A binder for the IICBA component of a PTS system from Enterococcus gallinarum faces a mixed surface. Methionines, phenylalanines and valines lie among histidines and acidic residues, so the binder must cover greasy side chains without leaving polar ones buried and unpaired.

Target sequence: MFFSKKNWLQAPASGNVLPIEEVGDAVFSSKMMGGGFAITEHDGQVFAPVSGIVQDIFPTKHAISLKTDHGAIVLLHMGLETVEMKGAPFTILVEKGQRIQPSDLLAQMDIAALEEADKDSVLIVVLVESDGTLKNEKGHVHFGEKLFHYKSFV

Starting minibinder, 89 residues: EKAVSAFVNEDEEDGKKVAFLLLQGAMLDSDGKKIPNFSLVLRSPFTVTIGKDSVTFRYTDPKTGEDKQVRVPLSDLADEIKEQLRKLQ

Predicted structure:
């Protein structure tokens, strides 16, 4: 029998929450990468959804992976089809290996630049190769609110 | 400034290595046709072949059951990613 612990991912931005199944990209909405949620209509400030360590920062700066204190991997994906912008709309405020706490500021997204390039600015949170339950499936949330609970092995 | 990003996660199931791979960016299909701004998720089994000028990924499409491949020029990948991919060959 495996022991498990209930854990939370917090909202990484203030905005409107939606289930990952409603994201406009099948790679995310099919949950091929795992379960999660997204935030729309946010102001571009991206906060840590969990305590842990920055595992990696993608070379094109559009995504950050985090390793939680219990070994789960969380992917923060900034926008859709944003790799081709080669990092232009993103400012990363952390580095690989840095310890982070919930609501630490990780990155800034230039919403105006994304809009001008006709890119979706949705902020996507993926629990890689795992799943959980979204507490509120719609409505406005503030960064730091507990939104998505999941179990981890102890 | 690389045109392709990758995320690689390795694990072990029943004593065998398994890998999860996300590729994002421009890629080439088996006919050499460009696939711009593409996201591809691969789970074991898939193969990685590093050639002189490109990396080839071969997999079975889970929706159609068809064998497919994509190619990424080595110049489009960060050195750290190339290192991780060499471990998957």
């Amino acid at each position: 029998m495996f022991f498990s612990k209930k854990n939370w991912l917090q909202a990484p931005a203030s905005g409107n929450v939606l289930p990952i199944e409603e994201v406009g990209d099948a790679v995310f909405s099919s949950k091929m990468m795992g379960g999660g949620f997204a935030i729309t209509e946010h102001d571009g400030q991206v906060f840590a959804p969990v305590s842990g360590i920055v595992q990696d920062i993608f070379p094109t700066k559009h995504a950050i992976s985090l390793k939680t204190d219990h070994g789960a991997i969380v992917l923060l994906h900034m926008g859709l089809e944003t790799v081709e912008m080669k990092g232009a709309p993103f400012t990363i405020l952390v580095e690989k290996g840095q310890r982070i706490q919930p609501s630490d500021l990780l990155a800034q997204m230039d919403i105006a630049a994304l809009e001008e390039a006709d890119k979706d600015s949705v902020l996507i949170v993926v629990l890689v190769e795992s799943d959980g339950t979204l507490k509120n499936e719609k409505g406005h949330v503030h960064f730091g609110e507990k939104l998505f609970h999941y179990k981890s092995f102890v | 400034e690389k045109a392709v990003s990758a995320f690689v996660n390795e694990d072990e199931e029943d004593g065998k290595k398994v890998a999860f791979l996300l590729l994002q960016g421009a890629m080439l299909d088996s006919d050499g046709k460009k696939i711009p701004n593409f996201s591809l998720v691969l789970r074991s089994p898939f193969t990685v072949t590093i050639g002189k000028d490109s990396v080839t990924f071969r997999y079975t499409d889970p929706k159609t059951g068809e064998d497919k491949q994509v190619r990424v020029p080595l110049s489009d990948l960060a050195d750290e990613i190339k290192e991780q991919l060499r471990k998957l060959q």

The binder meets this surface mainly with three strands. Each design below modifies the parent sequence, meaning the best one so far. All structures and binding changes are computed predictions, not laboratory measurements.

## Design 1

Could alanine 78 to valine with glutamate 80 to leucine weaken the interaction? Yes, it is predicted to, so the parent sequence stays.

Binder Ala78 grazes target Pro59, while Glu80 lies near target Asp56 and forms a salt bridge with Lys96. Losing that bridge may outweigh relieving the repulsion, but the variant has no reliable placement to check.

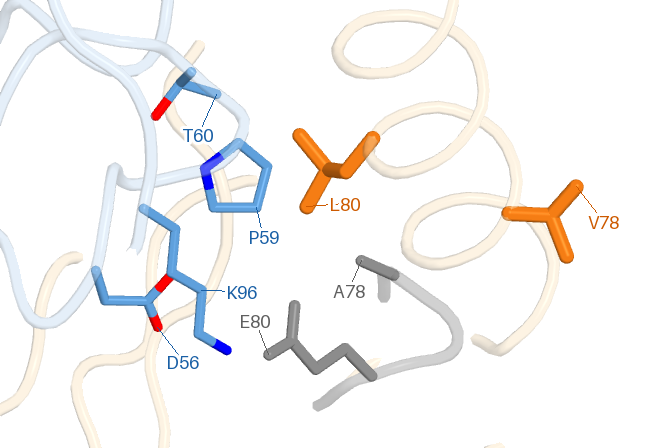
Glutamate 80 to leucine and alanine 78 to valine on the parent's pose, old side chains gray and new orange, with target Asp56, Pro59 and Lys96 blue. The close-ups each come from a single predicted structure, whose polar contacts are dashed; only those that persist from model to model count as bonds in the text.

## Design 2

What verdict would you give phenylalanine 20 to tyrosine, leucine 22 to methionine and valine 41 to threonine? Unfavourable; predicted binding goes down, and none is kept.

All three original residues touch target Met33. No dependable complex emerges, perhaps because the added hydroxyls suit this greasy patch poorly.

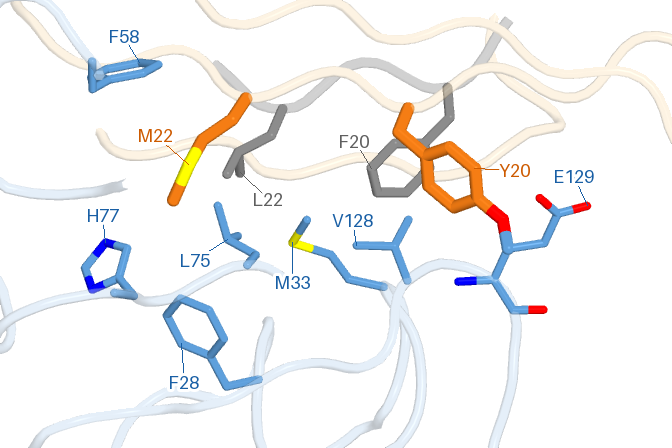
Leucine 22 to methionine and phenylalanine 20 to tyrosine, with target Met33 and Val128.

## Design 3

Is complex formation favoured or disfavoured by glutamine 24 to glutamate with phenylalanine 38 to proline? Strongly favoured in the prediction, and both substitutions carry forward.

Binder Glu24 keeps glutamine's hydrogen bonds to target His62 and His77 and now also rests against His77. A carboxylate may be the better partner for histidine donors. However, Pro38 reaches target Glu81, where phenylalanine had no lasting contact, and may stiffen its loop, so either substitution could be responsible.

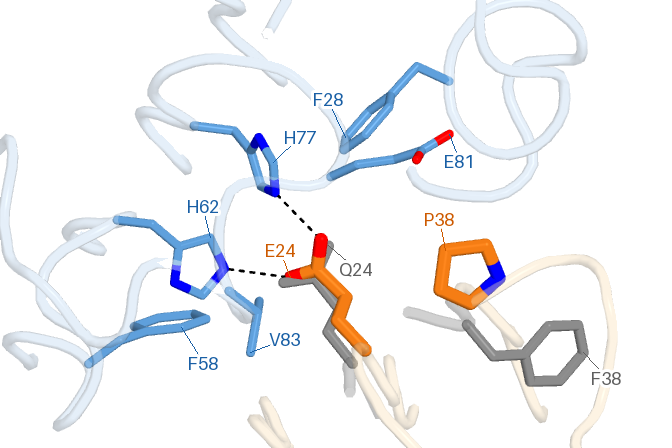
Glutamine 24 to glutamate and phenylalanine 38 to proline, with target His62, His77 and Glu81.

## Design 4

What do alanine 3 to phenylalanine and glutamate 24 to phenylalanine do to affinity? They lower predicted affinity sharply and are dropped.

Binder Ala3 only brushes target Val83, whereas Glu24 engages the histidines. The variant's position is uncertain, but a phenyl ring cannot replace those hydrogen bonds, making position 24 the likelier cause.

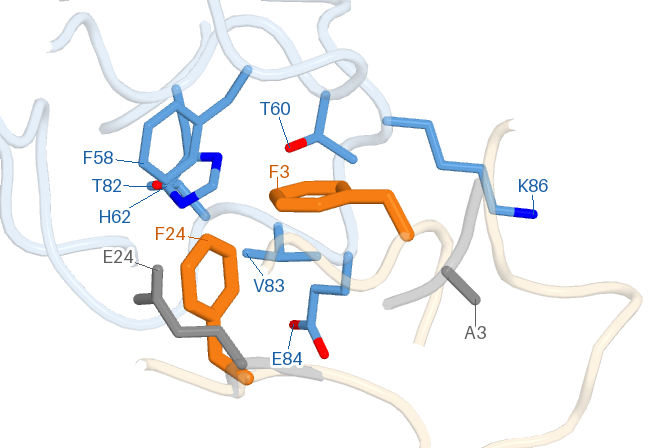
Glutamate 24 and alanine 3 to phenylalanine on the parent's pose, with target His62, Val83 and Lys86.

## Design 5

With phenylalanine 20 to leucine, glutamate 24 to tryptophan and valine 41 to isoleucine, does the variant bind more tightly? No, far less tightly as modelled; the parent sequence stands.

Binder positions 20 and 41, beside target Met33, stay hydrophobic, while tryptophan brings bulk and no carboxylate to the histidine site. That may explain why no convincing complex appears, though the effects are not separated.

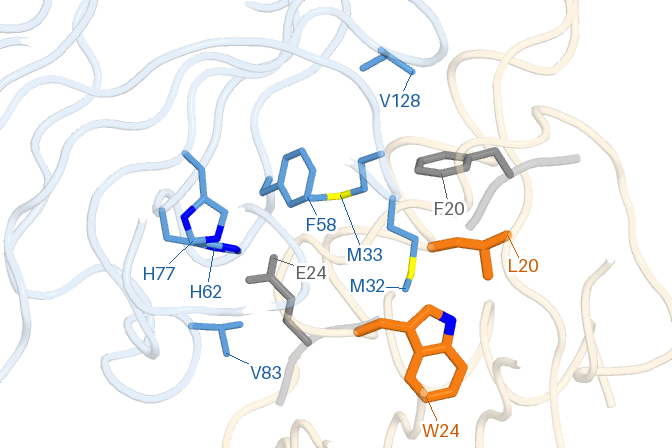
Glutamate 24 to tryptophan and phenylalanine 20 to leucine, with target Met33, His62 and His77.

## Design 6

What would you expect from asparagine 9 to isoleucine, glutamate 24 to leucine and glutamate 80 to leucine? Expect much weaker binding; none is retained.

The binder gives up the groups that hydrogen-bond to target Glu129 (Asn9) and the histidines (Glu24), and alters its contact with Pro59 (Glu80). The new geometry is unresolved, but unpaired polar groups are a plausible cost.

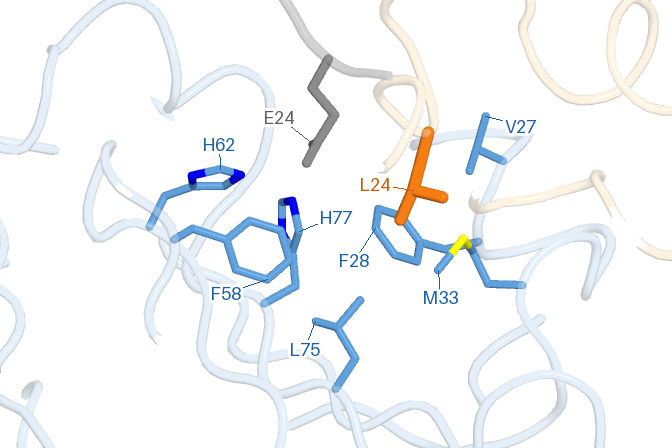
Glutamate 24 to leucine on the parent's pose, with target His62 and His77.

## Design 7

Could lysine 2 to serine with phenylalanine 7 to valine weaken the interaction? Yes, the computed weakening is large, so both are discarded.

Binder Phe7 spans target Met33, Phe58, Ser65 and Val128; valine reaches only Phe58. Position 2 hardly engages the target before or after, so the missing ring probably matters more.

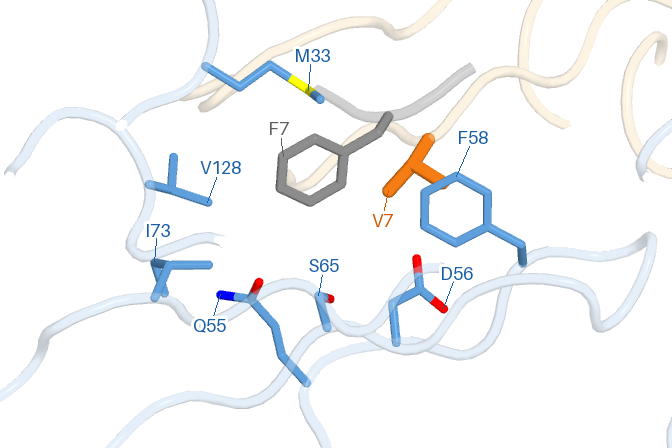
Phenylalanine 7 to valine, with target Met33, Phe58, Ser65 and Val128.

## Design 8

What is your verdict on leucine 22 to histidine with valine 70 to isoleucine? Very unfavourable for predicted binding; the parent sequence remains.

Binder Leu22 lies against target Met33, while Val70 makes no consistent contact. A polar ring may be a poor neighbour for methionine, although the variant cannot be placed with certainty.

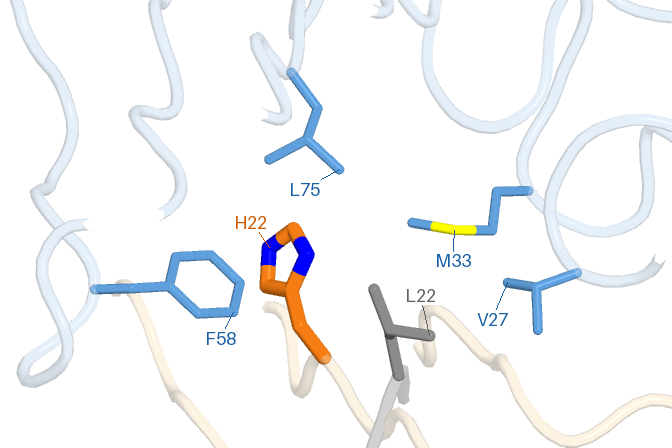
Leucine 22 to histidine, with target Val27, Met33 and Leu75.

## Design 9

Do phenylalanine 7 to tyrosine and glutamate 80 to phenylalanine favour or disfavour complex formation? They are predicted to disfavour it heavily, and neither stays.

Tyrosine adds a hydroxyl where binder Phe7 meets a largely nonpolar patch, and Phe80 adds bulk by target Pro59. Either might disrupt the fit; no trustworthy structure distinguishes them.

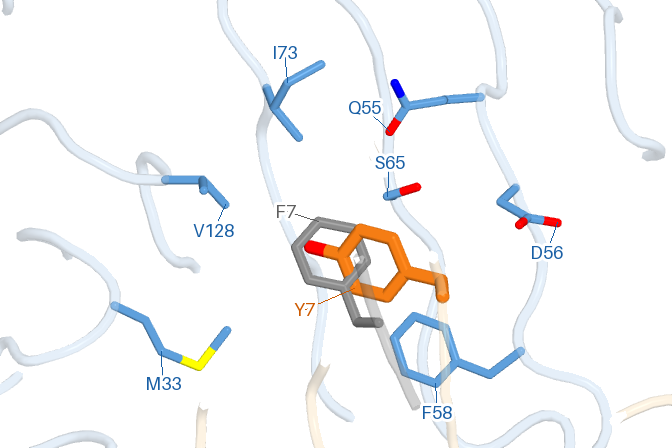
Phenylalanine 7 to tyrosine, with target Phe58, Ser65 and Val128.

## Design 10

What happens to affinity with phenylalanine 20 to isoleucine, leucine 22 to phenylalanine and glutamate 80 to tryptophan? Computed affinity falls steeply, leaving the parent sequence unchanged.

Binder Phe20 and Leu22 share target Met33, and Glu80 touches Pro59. The replacements are all hydrophobic yet give no clear binding arrangement, suggesting that shape matters too.

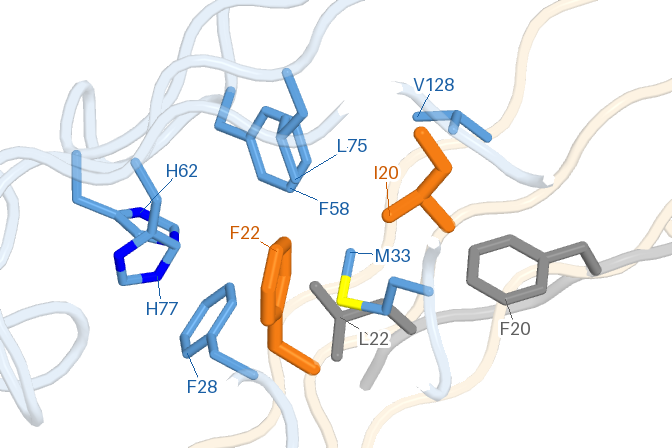
Leucine 22 to phenylalanine and phenylalanine 20 to isoleucine, with target Phe28, Met33 and Val128.

## Design 11

Does a variant with serine 5 to alanine, phenylalanine 7 to aspartate and asparagine 9 to glutamine bind more tightly? No, it is expected to bind far less tightly and is set aside.

Its placement is unreliable, but burying aspartate in the greasy site of binder Phe7 is probably costly. The Ser5 contact with target Val83 and the Asn9 bond to target Glu129 may also suffer.

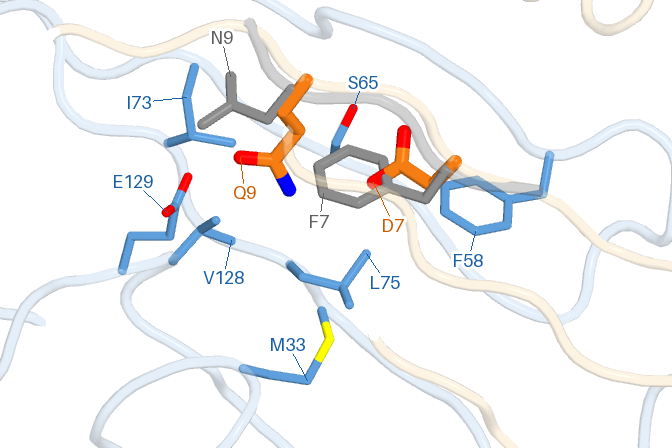
Phenylalanine 7 to aspartate and asparagine 9 to glutamine on the parent's pose, with target Phe58, Val128 and Glu129.

## Design 12

What would you expect from aspartate 11 to arginine with phenylalanine 20 to leucine? Expect much stronger binding; both join the parent sequence.

Binder Asp11 has no stable partner on the target, whereas Arg11 forms a salt bridge with Glu129. Leu20 keeps target Met33 and Glu129 but releases Val128, which binder Asn9 now touches. Binder Ser39 also gains a hydrogen bond to target Asp25. Charge pairing is an appealing explanation, though neither substitution is tested alone.

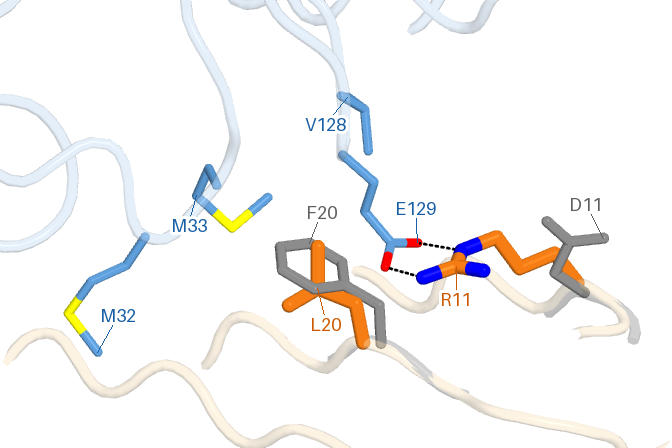
Phenylalanine 20 to leucine and aspartate 11 to arginine, with target Met33, Val128 and Glu129.

## Design 13

Could alanine 3 to aspartate, phenylalanine 7 to valine and valine 41 to phenylalanine weaken the interaction? Yes, greatly, by prediction; none carries forward.

Binder Asp3 gains a salt bridge with target Lys86, but Val7 again reaches only Phe58. Position 41 loses target Val27, and Asn9 loses its bond to target Glu129. The parallel with design 7 points to the missing ring.

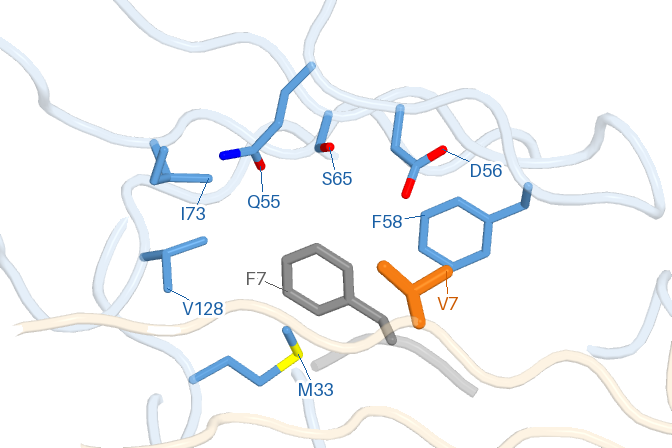
Phenylalanine 7 to valine, with target Met33, Phe58 and Val128.

## Design 14

How would you judge alanine 3 to phenylalanine, leucine 20 to lysine and leucine 22 to phenylalanine? Unfavourably; modelled binding drops a long way, so the parent sequence holds.

Binder Phe22 spreads from target Met33 onto Val27, Phe28 and Leu75, Phe3 meets Thr60 and Lys86, and Lys20 bonds to the Met32 backbone. These gains do not explain the result. Burying lysine's charge may hurt, as may the contacts lost by binder Ser5, Asn9 and Ser39.

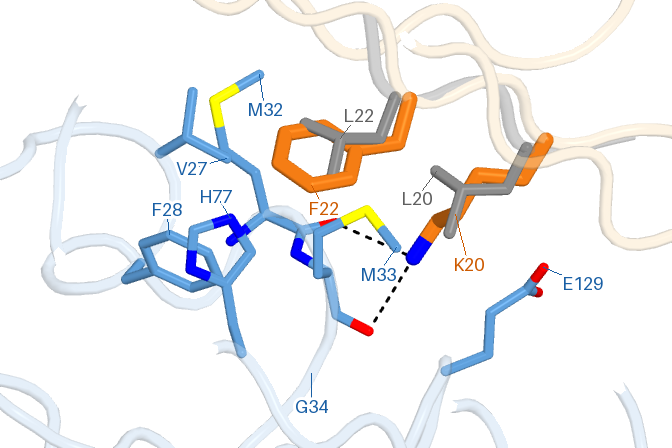
Leucine 20 to lysine and leucine 22 to phenylalanine, with target Phe28, Met32 and Met33.

## Design 15

Is complex formation favoured or disfavoured by lysine 2 to proline, asparagine 37 to threonine and arginine 43 to lysine? Favoured in the prediction, and all three are kept.

Binder Lys43 preserves arginine's hydrogen bond to the target's Met32 backbone but lacks its salt bridge with Glu129. Position 2 still only skims the target, and position 37 still makes no persistent contact. The contacts leave this gain unexplained.

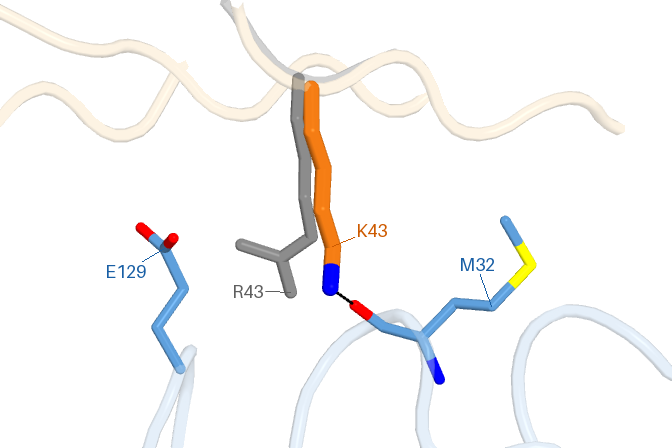
Arginine 43 to lysine, with target Met32 and Glu129.

## Design 16

What do valine 4 to arginine and alanine 78 to methionine do to affinity? They lower predicted affinity markedly and are not adopted.

Binder position 4 remains marginal near target Val83, and Met78 touches Pro59 as alanine does. Binder Ser5 loses target Val83 while Ala3 settles against it, but such small shifts do not account for the drop.

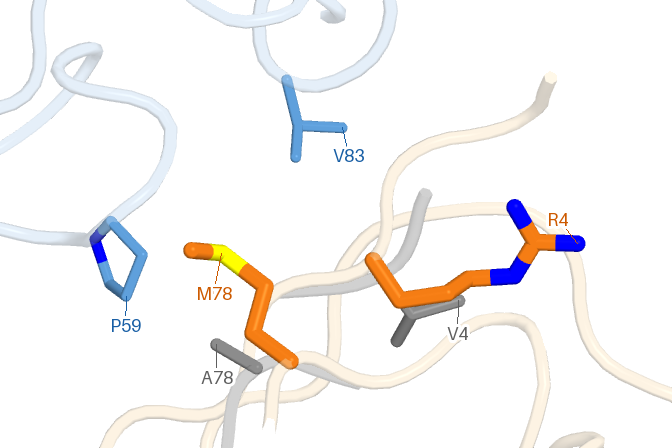
Alanine 78 to methionine and valine 4 to arginine, with target Pro59 and Val83.

## What the target asks of a binder

Design 15 ranks best overall, with predicted binding far above the start. It combines the substitutions of designs 3, 12 and 15.

Its sequence: EPAVSAFVNEREEDGKKVALLLLEGAMLDSDGKKIPTPSLVLKSPFTVTIGKDSVTFRYTDPKTGEDKQVRVPLSDLADEIKEQLRKLQ

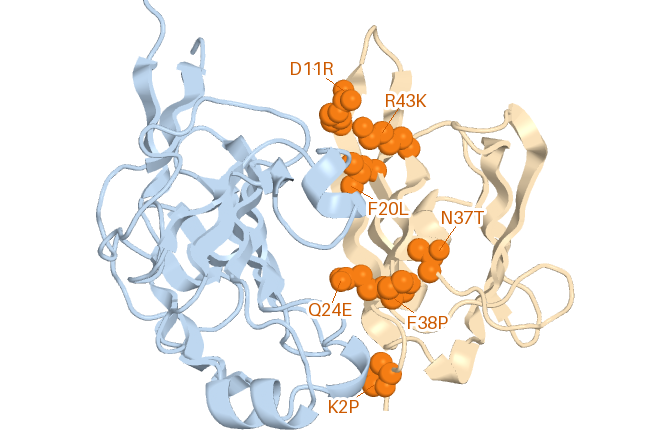
The final complex, target pale blue and binder pale orange, with side chains that differ from the start as orange spheres.

The predictions favour a hydrophobic centre: binder Phe7 against target Met33, Phe58 and Val128, with medium-sized aliphatic Leu20, Leu22 and Val41 around Met33. They also favour matched polar partners: Glu24 for target His62 and His77, and Asn9 and positively charged Arg11 for target Glu129. At the rim, binder Pro38 meets Glu81, Ser39 bonds to Asp25, and Lys43 bonds to the Met32 backbone.

Because substitutions come in groups, the warnings are inferences. The predictions argue against shrinking Phe7, putting hydrophobic residues at position 24, and adding polar or charged groups to the centre. Extra contact from bulkier side chains is no guarantee of better predicted binding.